Target: 5'-nucleotidase from Thermoprotei. MPVEIKDLNKFLEIASRAVECRVVRKDDGGKIKARTRRYLYTYVVSKENFDEILEKIKEVCKNLIEIGAEK

Starting antibody Fv, heavy chain then light chain: VH: EVQLVESGAEVKKPGASVKVSCKASGYTFTVSYMHWVRQAPGQRLEWMGWITARSGTTKYSQKFQDRVTITRDTSASTAYMELSSLRSEDTAIYYCARESQEQIGNRIIYTPAPLDYWGQGTLVTVSS VL: QSALTQPASVSGSPGQSITISCTGTSSDGGRLRYVSWFQQHPGKAPKLMLYDDSKRPSGVSSRFSGSKSGNTASLTISGLQAEDEADYYCSSRAPGAGWVFGGGTKLTVL

Modelled complex:
């Protein structure tokens, strides 16, 4: 069951203890997902902030991936 | 093989601007960041900023943020760094350096990656 | 904002081992993260020798090794050779996704 987190600092804390994080890109922004043992947490990111937020997630999440990447 | 080829040396007067290009080849440009790092004669390496190749988002060092502009052209696999309001202390070699994410099959791995390939450097000389 | 601290110079004789230190600041709460080491010969671009604290890129001699403990990283070069004479820079991932470099260490092979 996905849980949306709207506060960035709270999401970063969750991502720091996540087993895996995923990048989901969309034309109008995207989502970062953080998988803990019990919950899947989601942070919705605007197009404007996407890359800066991604860099912050890279700093705390040990296993950040994107599947179906462009060729 | 990965190559980063920079534009030729420049001689400028104080107050002018310079734009250095960095053409990338041998890898997927859009899954990378291009960084710019300069080195004044006899001085340490100094990070200036990066650009994401995919979207063009930039981050600049606080020291340079008022004078530097980094851009890219994805169709040409080329990044650019422009430094305005040049002073004599901006005389330096300007390097592009890539940060590329590891790809395994259809996965991109987003661990912070090193600056693994560097351009040959572009000497910019600012003299009156 | 601030450079990482490296000794200004180190020296060694052919065949010896030397170690170059790289220390981050503890005053801003930051620690060294994803440390890289670069070799730079005069007139040349920097070359990546180590990354992610201790990993060696393909083609880099096993004479180069790295470690990190707390807020100090080390580059060790064993079996010194004349061509190892160069400037060496450490770098660390900065908060906010930038990179910060050390001031550089001049290695002289005597």
């Amino acid at each position: 069951m996905p849980v949306e987190i709207k506060d960035l600092n709270k999401f970063l804390e969750i991502a720091s203890r996540a087993v895996e994080c995923r990048v989901v890109r969309k034309d109008d922004g995207g989502k970062i997902k953080a998988r803990t043992r019990r919950y899947l947490y989601t942070y919705v990111v605007s197009k404007e902030n996407f890359d800066e937020i991604l860099e912050k997630i890279k700093e705390v999440c040990k296993n950040l991936i994107e599947i179906g990447a462009e060729k | 093989e990965v190559q980063l080829v920079e534009s030729g040396a420049e001689v400028k007067k104080p107050g002018a601007s310079v734009k250095v290009s960095c053409k990338a080849s041998g890898y997927t440009f859009t899954v990378s960041y291009m960084h710019w790092v300069r080195q004044a004669p006899g001085q340490r390496l100094e990070w200036m900023g990066w650009i994401t190749a995919r979207s063009g988002t930039t981050k600049y060092s606080q020291k340079f943020q008022d004078r530097v502009t980094i851009t890219r052209d994805t169709s040409a696999s080329t990044a650019y760094m422009e430094l305005s309001s040049l002073r004599s202390e901006d005389t330096a070699i300007y390097y592009c350096a890539r940060e590329s994410q590891e790809q395994i099959g259809n996965r991109i791995i987003y661990t912070p990656a090193p600056l693994d390939y560097w351009g040959q450097g572009t000497l910019v000389t600012v003299s009156s | 904002q601030s450079a990482l601290t490296q000794p200004a110079s180190v020296s060694g004789s052919p065949g010896q081992s030397i170690t170059i230190s790289c220390t981050g600041t503890s005053s801003d709460g930051g620690r060294l993260r994803y440390v890289s080491w670069f070799q730079q010969h005069p007139g040349k671009a920097p070359k990546l020798m180590l990354y992610d604290d201790s990993k060696r890129p393909s083609g880099v001699s096993s004479r180069f090794s790295g470690s990190k403990s707390g807020n100090t990283a080390s580059l060790t070069i064993s079996g010194l050779q004349a061509e190892d004479e160069a400037d060496y820079y450490c770098s660390s991932r900065a908060p906010g996704a930038g990179w910060v470099f050390g001031g550089g260490t001049k290695l002289t092979v005597l």

Every structure and every binding outcome described here is a computational prediction; none comes from an assay. Residues are numbered sequentially along each chain.

### Three loops at once

What happens if the starting design, the first current lead, takes E to Y at position 99 and T to R at position 111 in heavy-chain CDR-H3, plus R to P at position 33 in light-chain CDR-L1? The variant is computed to be strongly unfavorable, so the lead stays. In the lead, heavy-chain E99 forms a salt bridge with target K58, while T111 and light-chain R33 only graze the target. The variant's model gives no reliable placement for the new residues. Losing the negative charge opposite K58 may contribute, but the three substitutions cannot be separated.

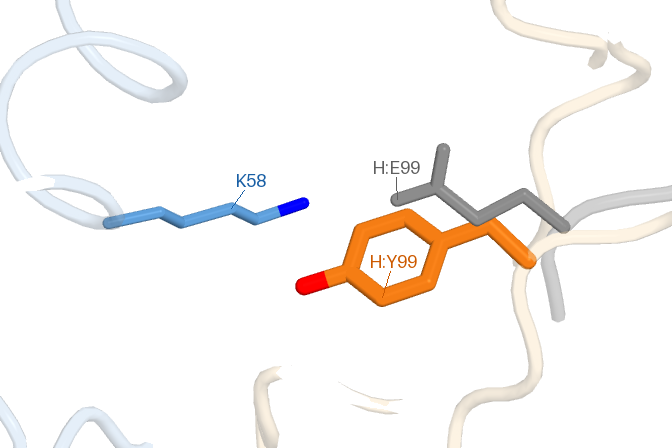
Heavy-chain E99Y beside target K58, with the old side chain in gray, the new one in orange and the target in blue. The close-ups each come from a single predicted structure, whose polar contacts are dashed; only those that persist from model to model count as bonds in the text.

### An arginine in CDR-H2

Can an aromatic ring replace a charge? This variant has one substitution, R to F at heavy-chain position 54. It is predicted to diminish binding greatly and is set aside. R54 forms a salt bridge with target E70 and lies against target R25 despite their like charges. F54 keeps no lasting contact, and nearby heavy-chain N106 loses some of its hold on target G68 and A69. The likely reason is that phenylalanine has no charge to offer an acidic residue.

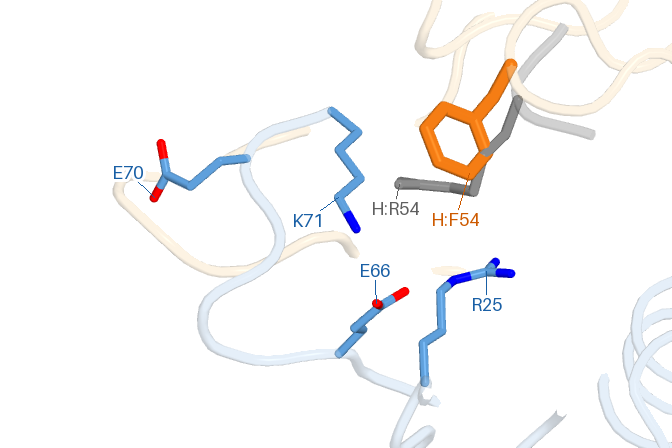
Heavy-chain R54F, with target R25, E66, E70 and K71.

### The same arginine, with two CDR-H3 partners

Does R to F at position 54 fare differently alongside I to V at position 109 and Y to H at position 110, all in the heavy chain? Binding is again predicted to diminish, though less drastically than with R54F alone, and the lead holds. F54 now lies against target R25 but still lacks the salt bridge. V109 grazes target L64, much as I109 does. H110 keeps K58, L64 and E66 but gives up V23, L54, I65 and R25. The smaller ring may cover less of the target, although the shared outcome cannot be pinned on any one substitution.

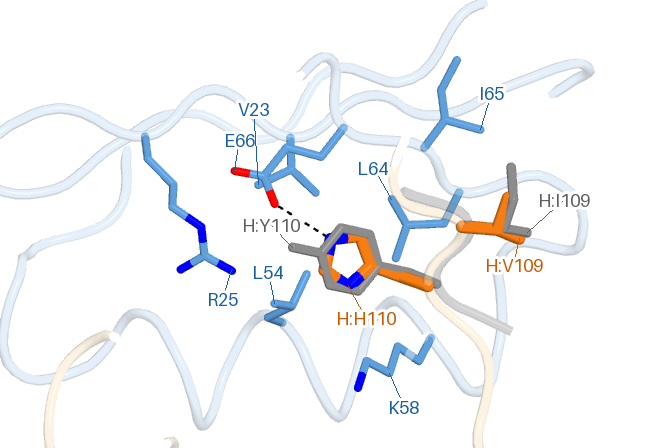
Heavy-chain Y110H and I109V, with target V23, R25, L54, K58, L64, I65 and E66.

### Charge kept, charge reversed

What if position 54 stays positive, going from R to K, while Q becomes Y at position 101 and R becomes E at position 107, all in the heavy chain? The combination is computed to be unfavorable, and the lead is unchanged. K54 loses the salt bridge with target E70, leaving only its like charge near R25. Y101 gains a hydrogen bond and packing with target K58, and E107 shifts from target I67 to I65. The new tyrosine contact evidently does not make up for the rest; the lost salt bridge is one plausible cost.

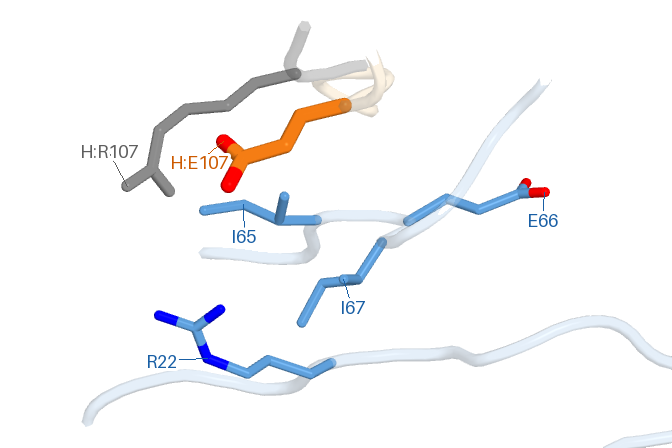
Heavy-chain R107E, with target R22, I65, E66 and I67.

### A glycine in CDR-L3

Now a small change: G to S at light-chain position 96. Does a slightly larger, polar residue help? It is predicted to boost binding, and this variant becomes the current lead. The contacts do not explain why. G96 makes a hydrogen bond to target E59 through its own backbone, whereas S96 shows no lasting contact with the target at all. Any benefit must come from something the contact list does not capture.

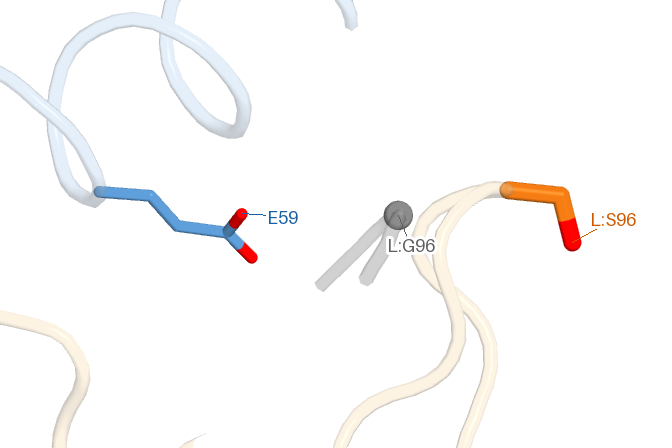
Light-chain G96S beside target E59.

### A tyrosine in CDR-L1

With S96 in place, would a larger aromatic residue do better at light-chain position 34, going from Y to W? The substitution is computed to be unfavorable, so Y34 stays. The tyrosine side chain hydrogen-bonds to the backbone of target E59; the tryptophan instead lies against E59 without that bond. Here the extra bulk appears not to repay the lost polar contact.

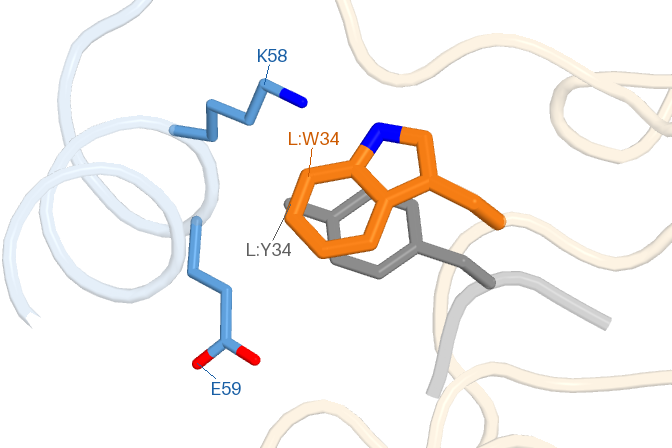
Light-chain Y34W, with target K58 and E59.

### Removing the CDR-H3 tyrosine side chain

How much rests on heavy-chain Y110? Y to A at position 110 tests it alone. The loss of predicted binding is large, and the lead is kept. Y110 packs against target V23, L54, K58, L64, I65 and E66, and hydrogen-bonds to R25 and E66, with a further backbone-to-backbone bond to L64. The alanine variant has no dependable modelled position. Alanine is simply too small, and too plain chemically, to replace a large aromatic side chain with a hydroxyl group.

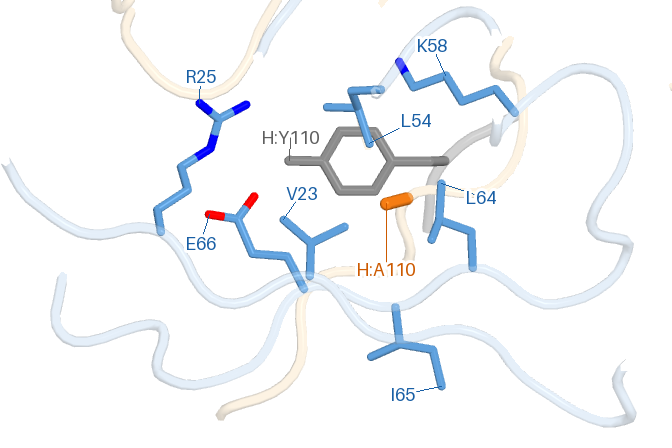
Heavy-chain Y110A, with target V23, R25, L54, K58, L64, I65 and E66.

### Polar and greasy swaps together

Could a polar residue serve at position 110 if its neighbors change too? This heavy-chain variant combines T to N at position 57 in CDR-H2 with N to I at position 106 and Y to N at position 110 in CDR-H3. It is computed to be far less favorable than the current lead, which remains. T57 contacts target D51, N106 pairs backbone to backbone with target G68 and A69, and Y110 makes its broad set of contacts. None of the replacements settles into a reliable place. Asparagine's lack of an aromatic ring may matter, but the blame is shared.

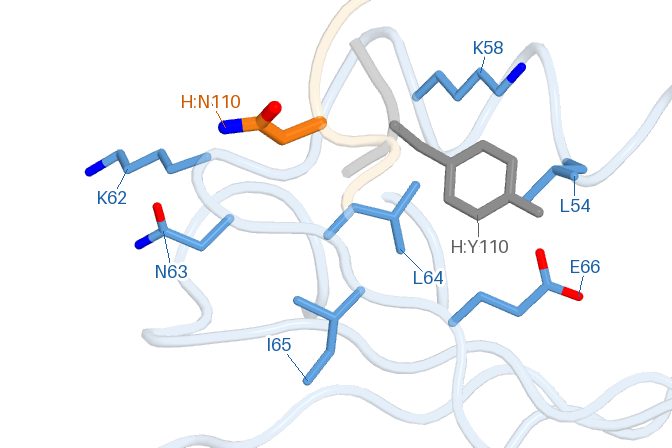
Heavy-chain Y110N, with target L54, K58, K62, N63, L64, I65 and E66.

### Histidine on its own

Is histidine, which is both aromatic and polar, a fair substitute when Y to H at heavy-chain position 110 is the only substitution? Binding is predicted to diminish, though not as severely as with alanine, so the tyrosine stays. H110 keeps target K58, L64 and E66, including the backbone pairing with L64, but loses V23, L54, I65 and the bond to R25. Heavy-chain Y33 picks up a hydrogen bond to target K58, which does not rescue the result. A smaller ring covering less surface fits this intermediate outcome.

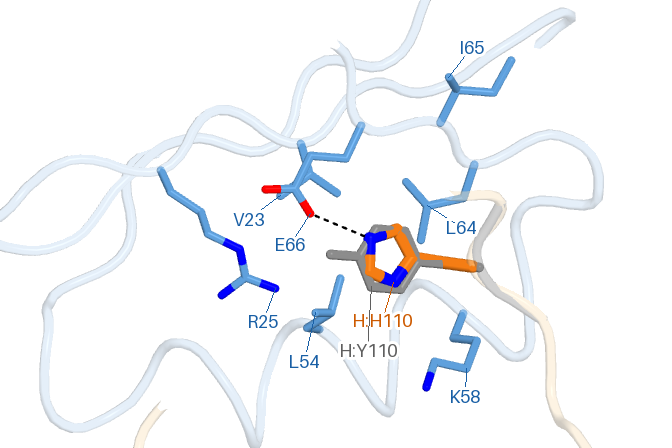
Heavy-chain Y110H, with target V23, R25, L54, K58, L64, I65 and E66.

### Gentler changes at charged positions

If E99 must be acidic, will a shorter acid do? This variant takes Y to N at position 33 and E to D at position 99 in the heavy chain, and R to H at position 33 in the light chain. The set is predicted to diminish binding strongly, and the lead stands. N33 keeps the hydrogen bond to target E55 but loses the packing. D99 no longer bridges to target K58, perhaps because its side chain is shorter. Light-chain H33 merely grazes target E59, where R33 forms a salt bridge. New contacts from light-chain Y34 to the backbones of target C61 and K62 do not compensate.

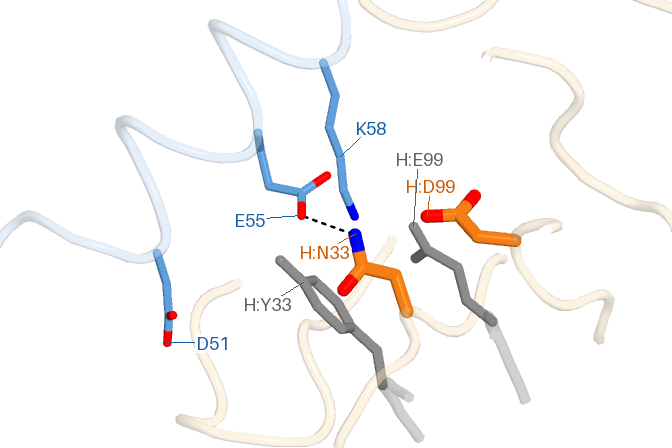
Heavy-chain Y33N and E99D, with target D51, E55 and K58.

### Three edits at the rim

What follows from T to S at position 30 in CDR-H1, with T to Y at position 111 and P to V at position 112 in CDR-H3, all in the heavy chain? Together they are computed to be favorable, and the variant becomes the current lead, still carrying light-chain S96. S30 grazes target K71 just as T30 does, and Y111 grazes K58 just as T111 does. The visible difference is at position 112, where valine packs on both K58 and E59 while proline reaches only K58. That added nonpolar contact may help, but no variant isolates it.

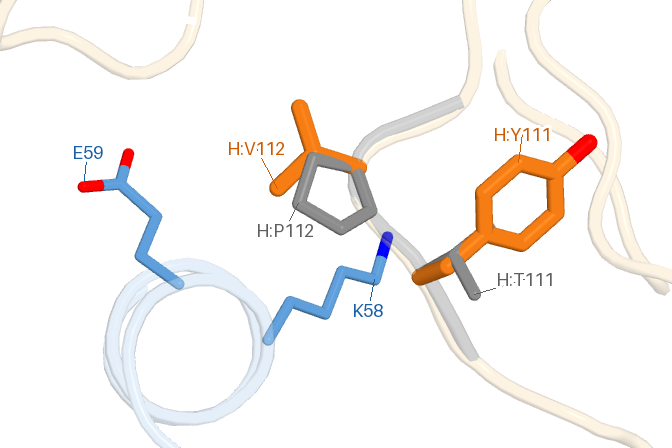
Heavy-chain P112V and T111Y, with target K58 and E59.

### An isoleucine beside the strand

Will a polar ring suit heavy-chain position 108, in CDR-H3, when I becomes H? The single substitution is predicted to weaken binding greatly, so I108 is retained. H108 keeps the backbone pairing with target E66 and the packing on A69, but no longer packs on E66. Elsewhere, heavy-chain N106 loses contacts with target G68 and A69, and V112 loses its packing on K58. New contacts by heavy-chain W50 and T52 and light-chain Y34 are not enough. Histidine's greater polarity may make it a poor match for this packed spot.

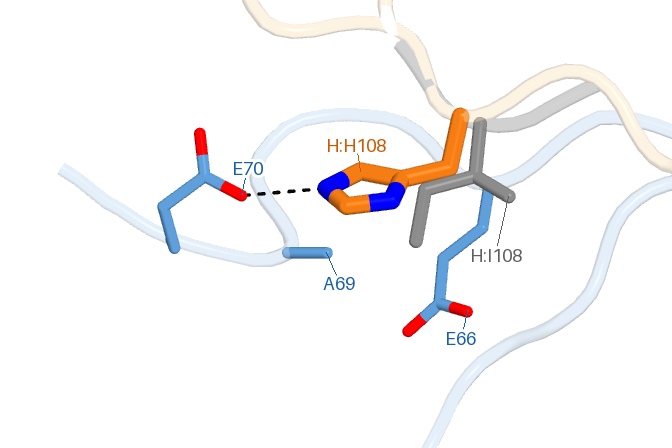
Heavy-chain I108H, with target E66, A69 and E70.

### Leucines for hydroxyls

Can greasy side chains stand in for polar ones? This heavy-chain variant has Y to L at position 33, T to L at position 57 and Y to S at position 111. It is computed to be highly unfavorable, and the lead does not change. L33 still packs on target E55, and L57 packs on D51 and E52, but both lose their hydrogen bonds. V112 also loses its packing on K58 and E59. Leucine cannot hydrogen-bond through its side chain, which plausibly hurts beside acidic residues, though S111 may share the responsibility.

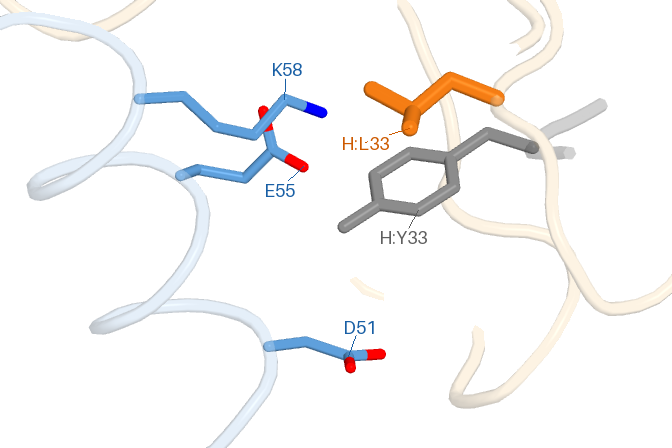
Heavy-chain Y33L, with target D51, E55 and K58.

### A large ring, and two arginines removed

What if Q becomes W at heavy-chain position 101 while light-chain CDR-L1 loses two positive charges, R to T at position 31 and R to V at position 33? Predicted binding falls sharply, and the lead is kept. Q101 only grazes target K58 and R31 has no lasting contact, but light-chain R33 forms a salt bridge with target E59. None of the new residues is placed reliably. Valine's lack of charge opposite E59 is one likely cost, not separable from the others.

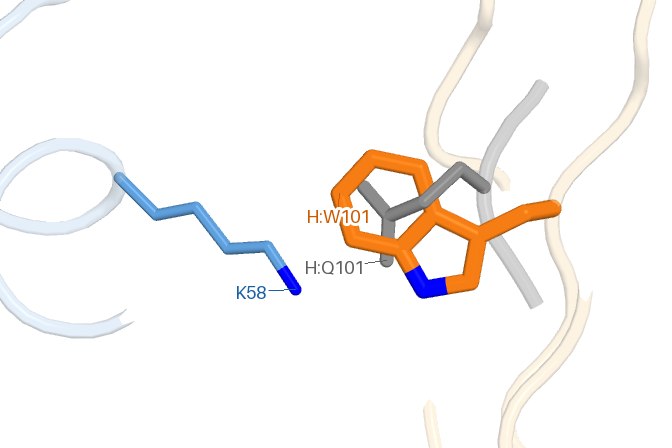
Heavy-chain Q101W near target K58, laid onto the earlier design's pose.

### Threonine at the CDR-H3 anchor

Does a small residue with a hydroxyl suffice at heavy-chain position 110, with Y to T, when G also becomes R at position 105 and light-chain A becomes V at position 97? The combination is computed to be very unfavorable, leaving the lead in place. G105 has no lasting contact, light-chain A97 packs on target E55, and Y110 makes its usual wide contacts. The variant's model leaves all three new residues without a credible position. Threonine has a hydroxyl but no ring, which may be part of the problem.

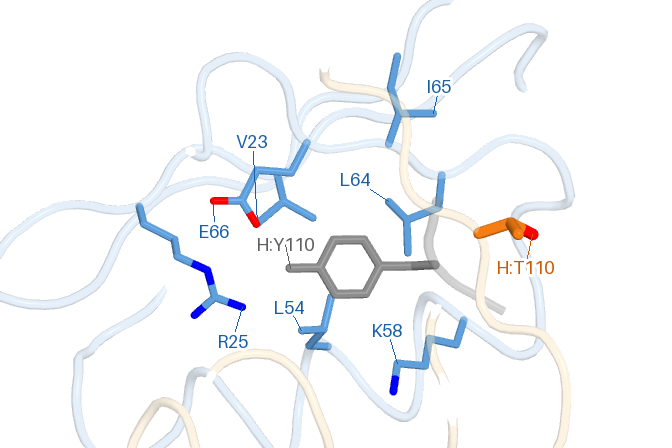
Heavy-chain Y110T, with target V23, R25, L54, K58, L64, I65 and E66, laid onto the earlier design's pose.

### An arginine that only grazes

Heavy-chain R107, in CDR-H3, touches target I65, E66 and I67 only lightly. Is it safe to replace R with S at position 107? The substitution is predicted to diminish binding greatly, so R107 stays. S107 grazes the same three residues, and the one listed loss is heavy-chain N106's packing on target G68. That hardly accounts for so large an effect; losing a positive charge near acidic E66 may contribute.

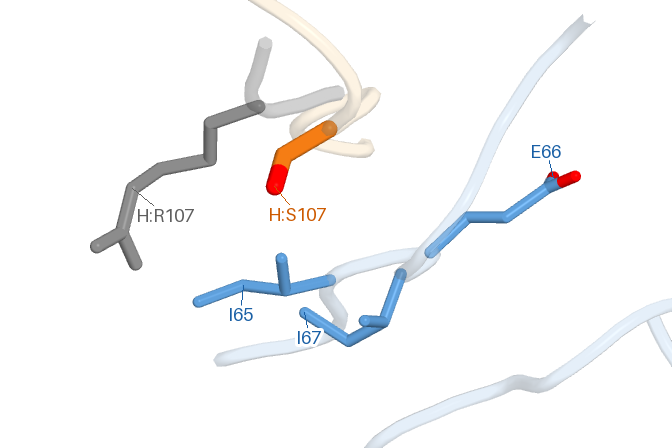
Heavy-chain R107S, with target I65, E66 and I67.

### What this target wants from a binder

The best design overall is the last lead: heavy-chain S30, Y111 and V112 with light-chain S96. It is predicted to bind far better than the starting design.

Final design, heavy chain then light chain: VH: EVQLVESGAEVKKPGASVKVSCKASGYTFSVSYMHWVRQAPGQRLEWMGWITARSGTTKYSQKFQDRVTITRDTSASTAYMELSSLRSEDTAIYYCARESQEQIGNRIIYYVAPLDYWGQGTLVTVSS VL: QSALTQPASVSGSPGQSITISCTGTSSDGGRLRYVSWFQQHPGKAPKLMLYDDSKRPSGVSSRFSGSKSGNTASLTISGLQAEDEADYYCSSRAPSAGWVFGGGTKLTVL

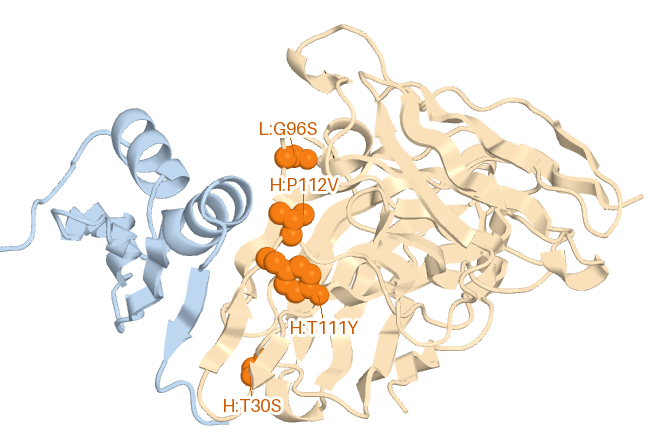
The whole final complex, with the target in pale blue, the binder in pale orange and the side chains that differ from the start as orange spheres.

The predictions favor a CDR-H3 that lies along the target's L64 to A69 stretch, with tyrosine at heavy-chain position 110. Alanine and histidine each do worse there alone, and asparagine and threonine do worse in combinations, so a large aromatic side chain that can also hydrogen-bond looks best. Isoleucine is favored at 108 over histidine, and arginine at 107 over serine, though the contacts explain the latter poorly.

Charge should match the target locally. Arginine is favored at heavy-chain 54, near target E66 and E70: phenylalanine alone does much worse, and lysine does worse in company. Glutamate at heavy-chain 99 faces K58, and arginine at light-chain 33 faces E59; every replacement tried at either position loses, but always alongside other substitutions. The same doubt covers heavy-chain Y33 and T57, whose hydrogen bonds to acidic E55 and D51 seem worth keeping.

At light-chain 34, tyrosine is favored over the bulkier tryptophan. Serine at light-chain 96 helps for reasons the contacts do not show. Valine at heavy-chain 112 is promising but was tested only with S30 and Y111. What the predictions advise against is trimming the tyrosine at 110, removing the positive charge at 54, or trading hydrogen-bonding side chains for greasy ones beside the target's acidic residues.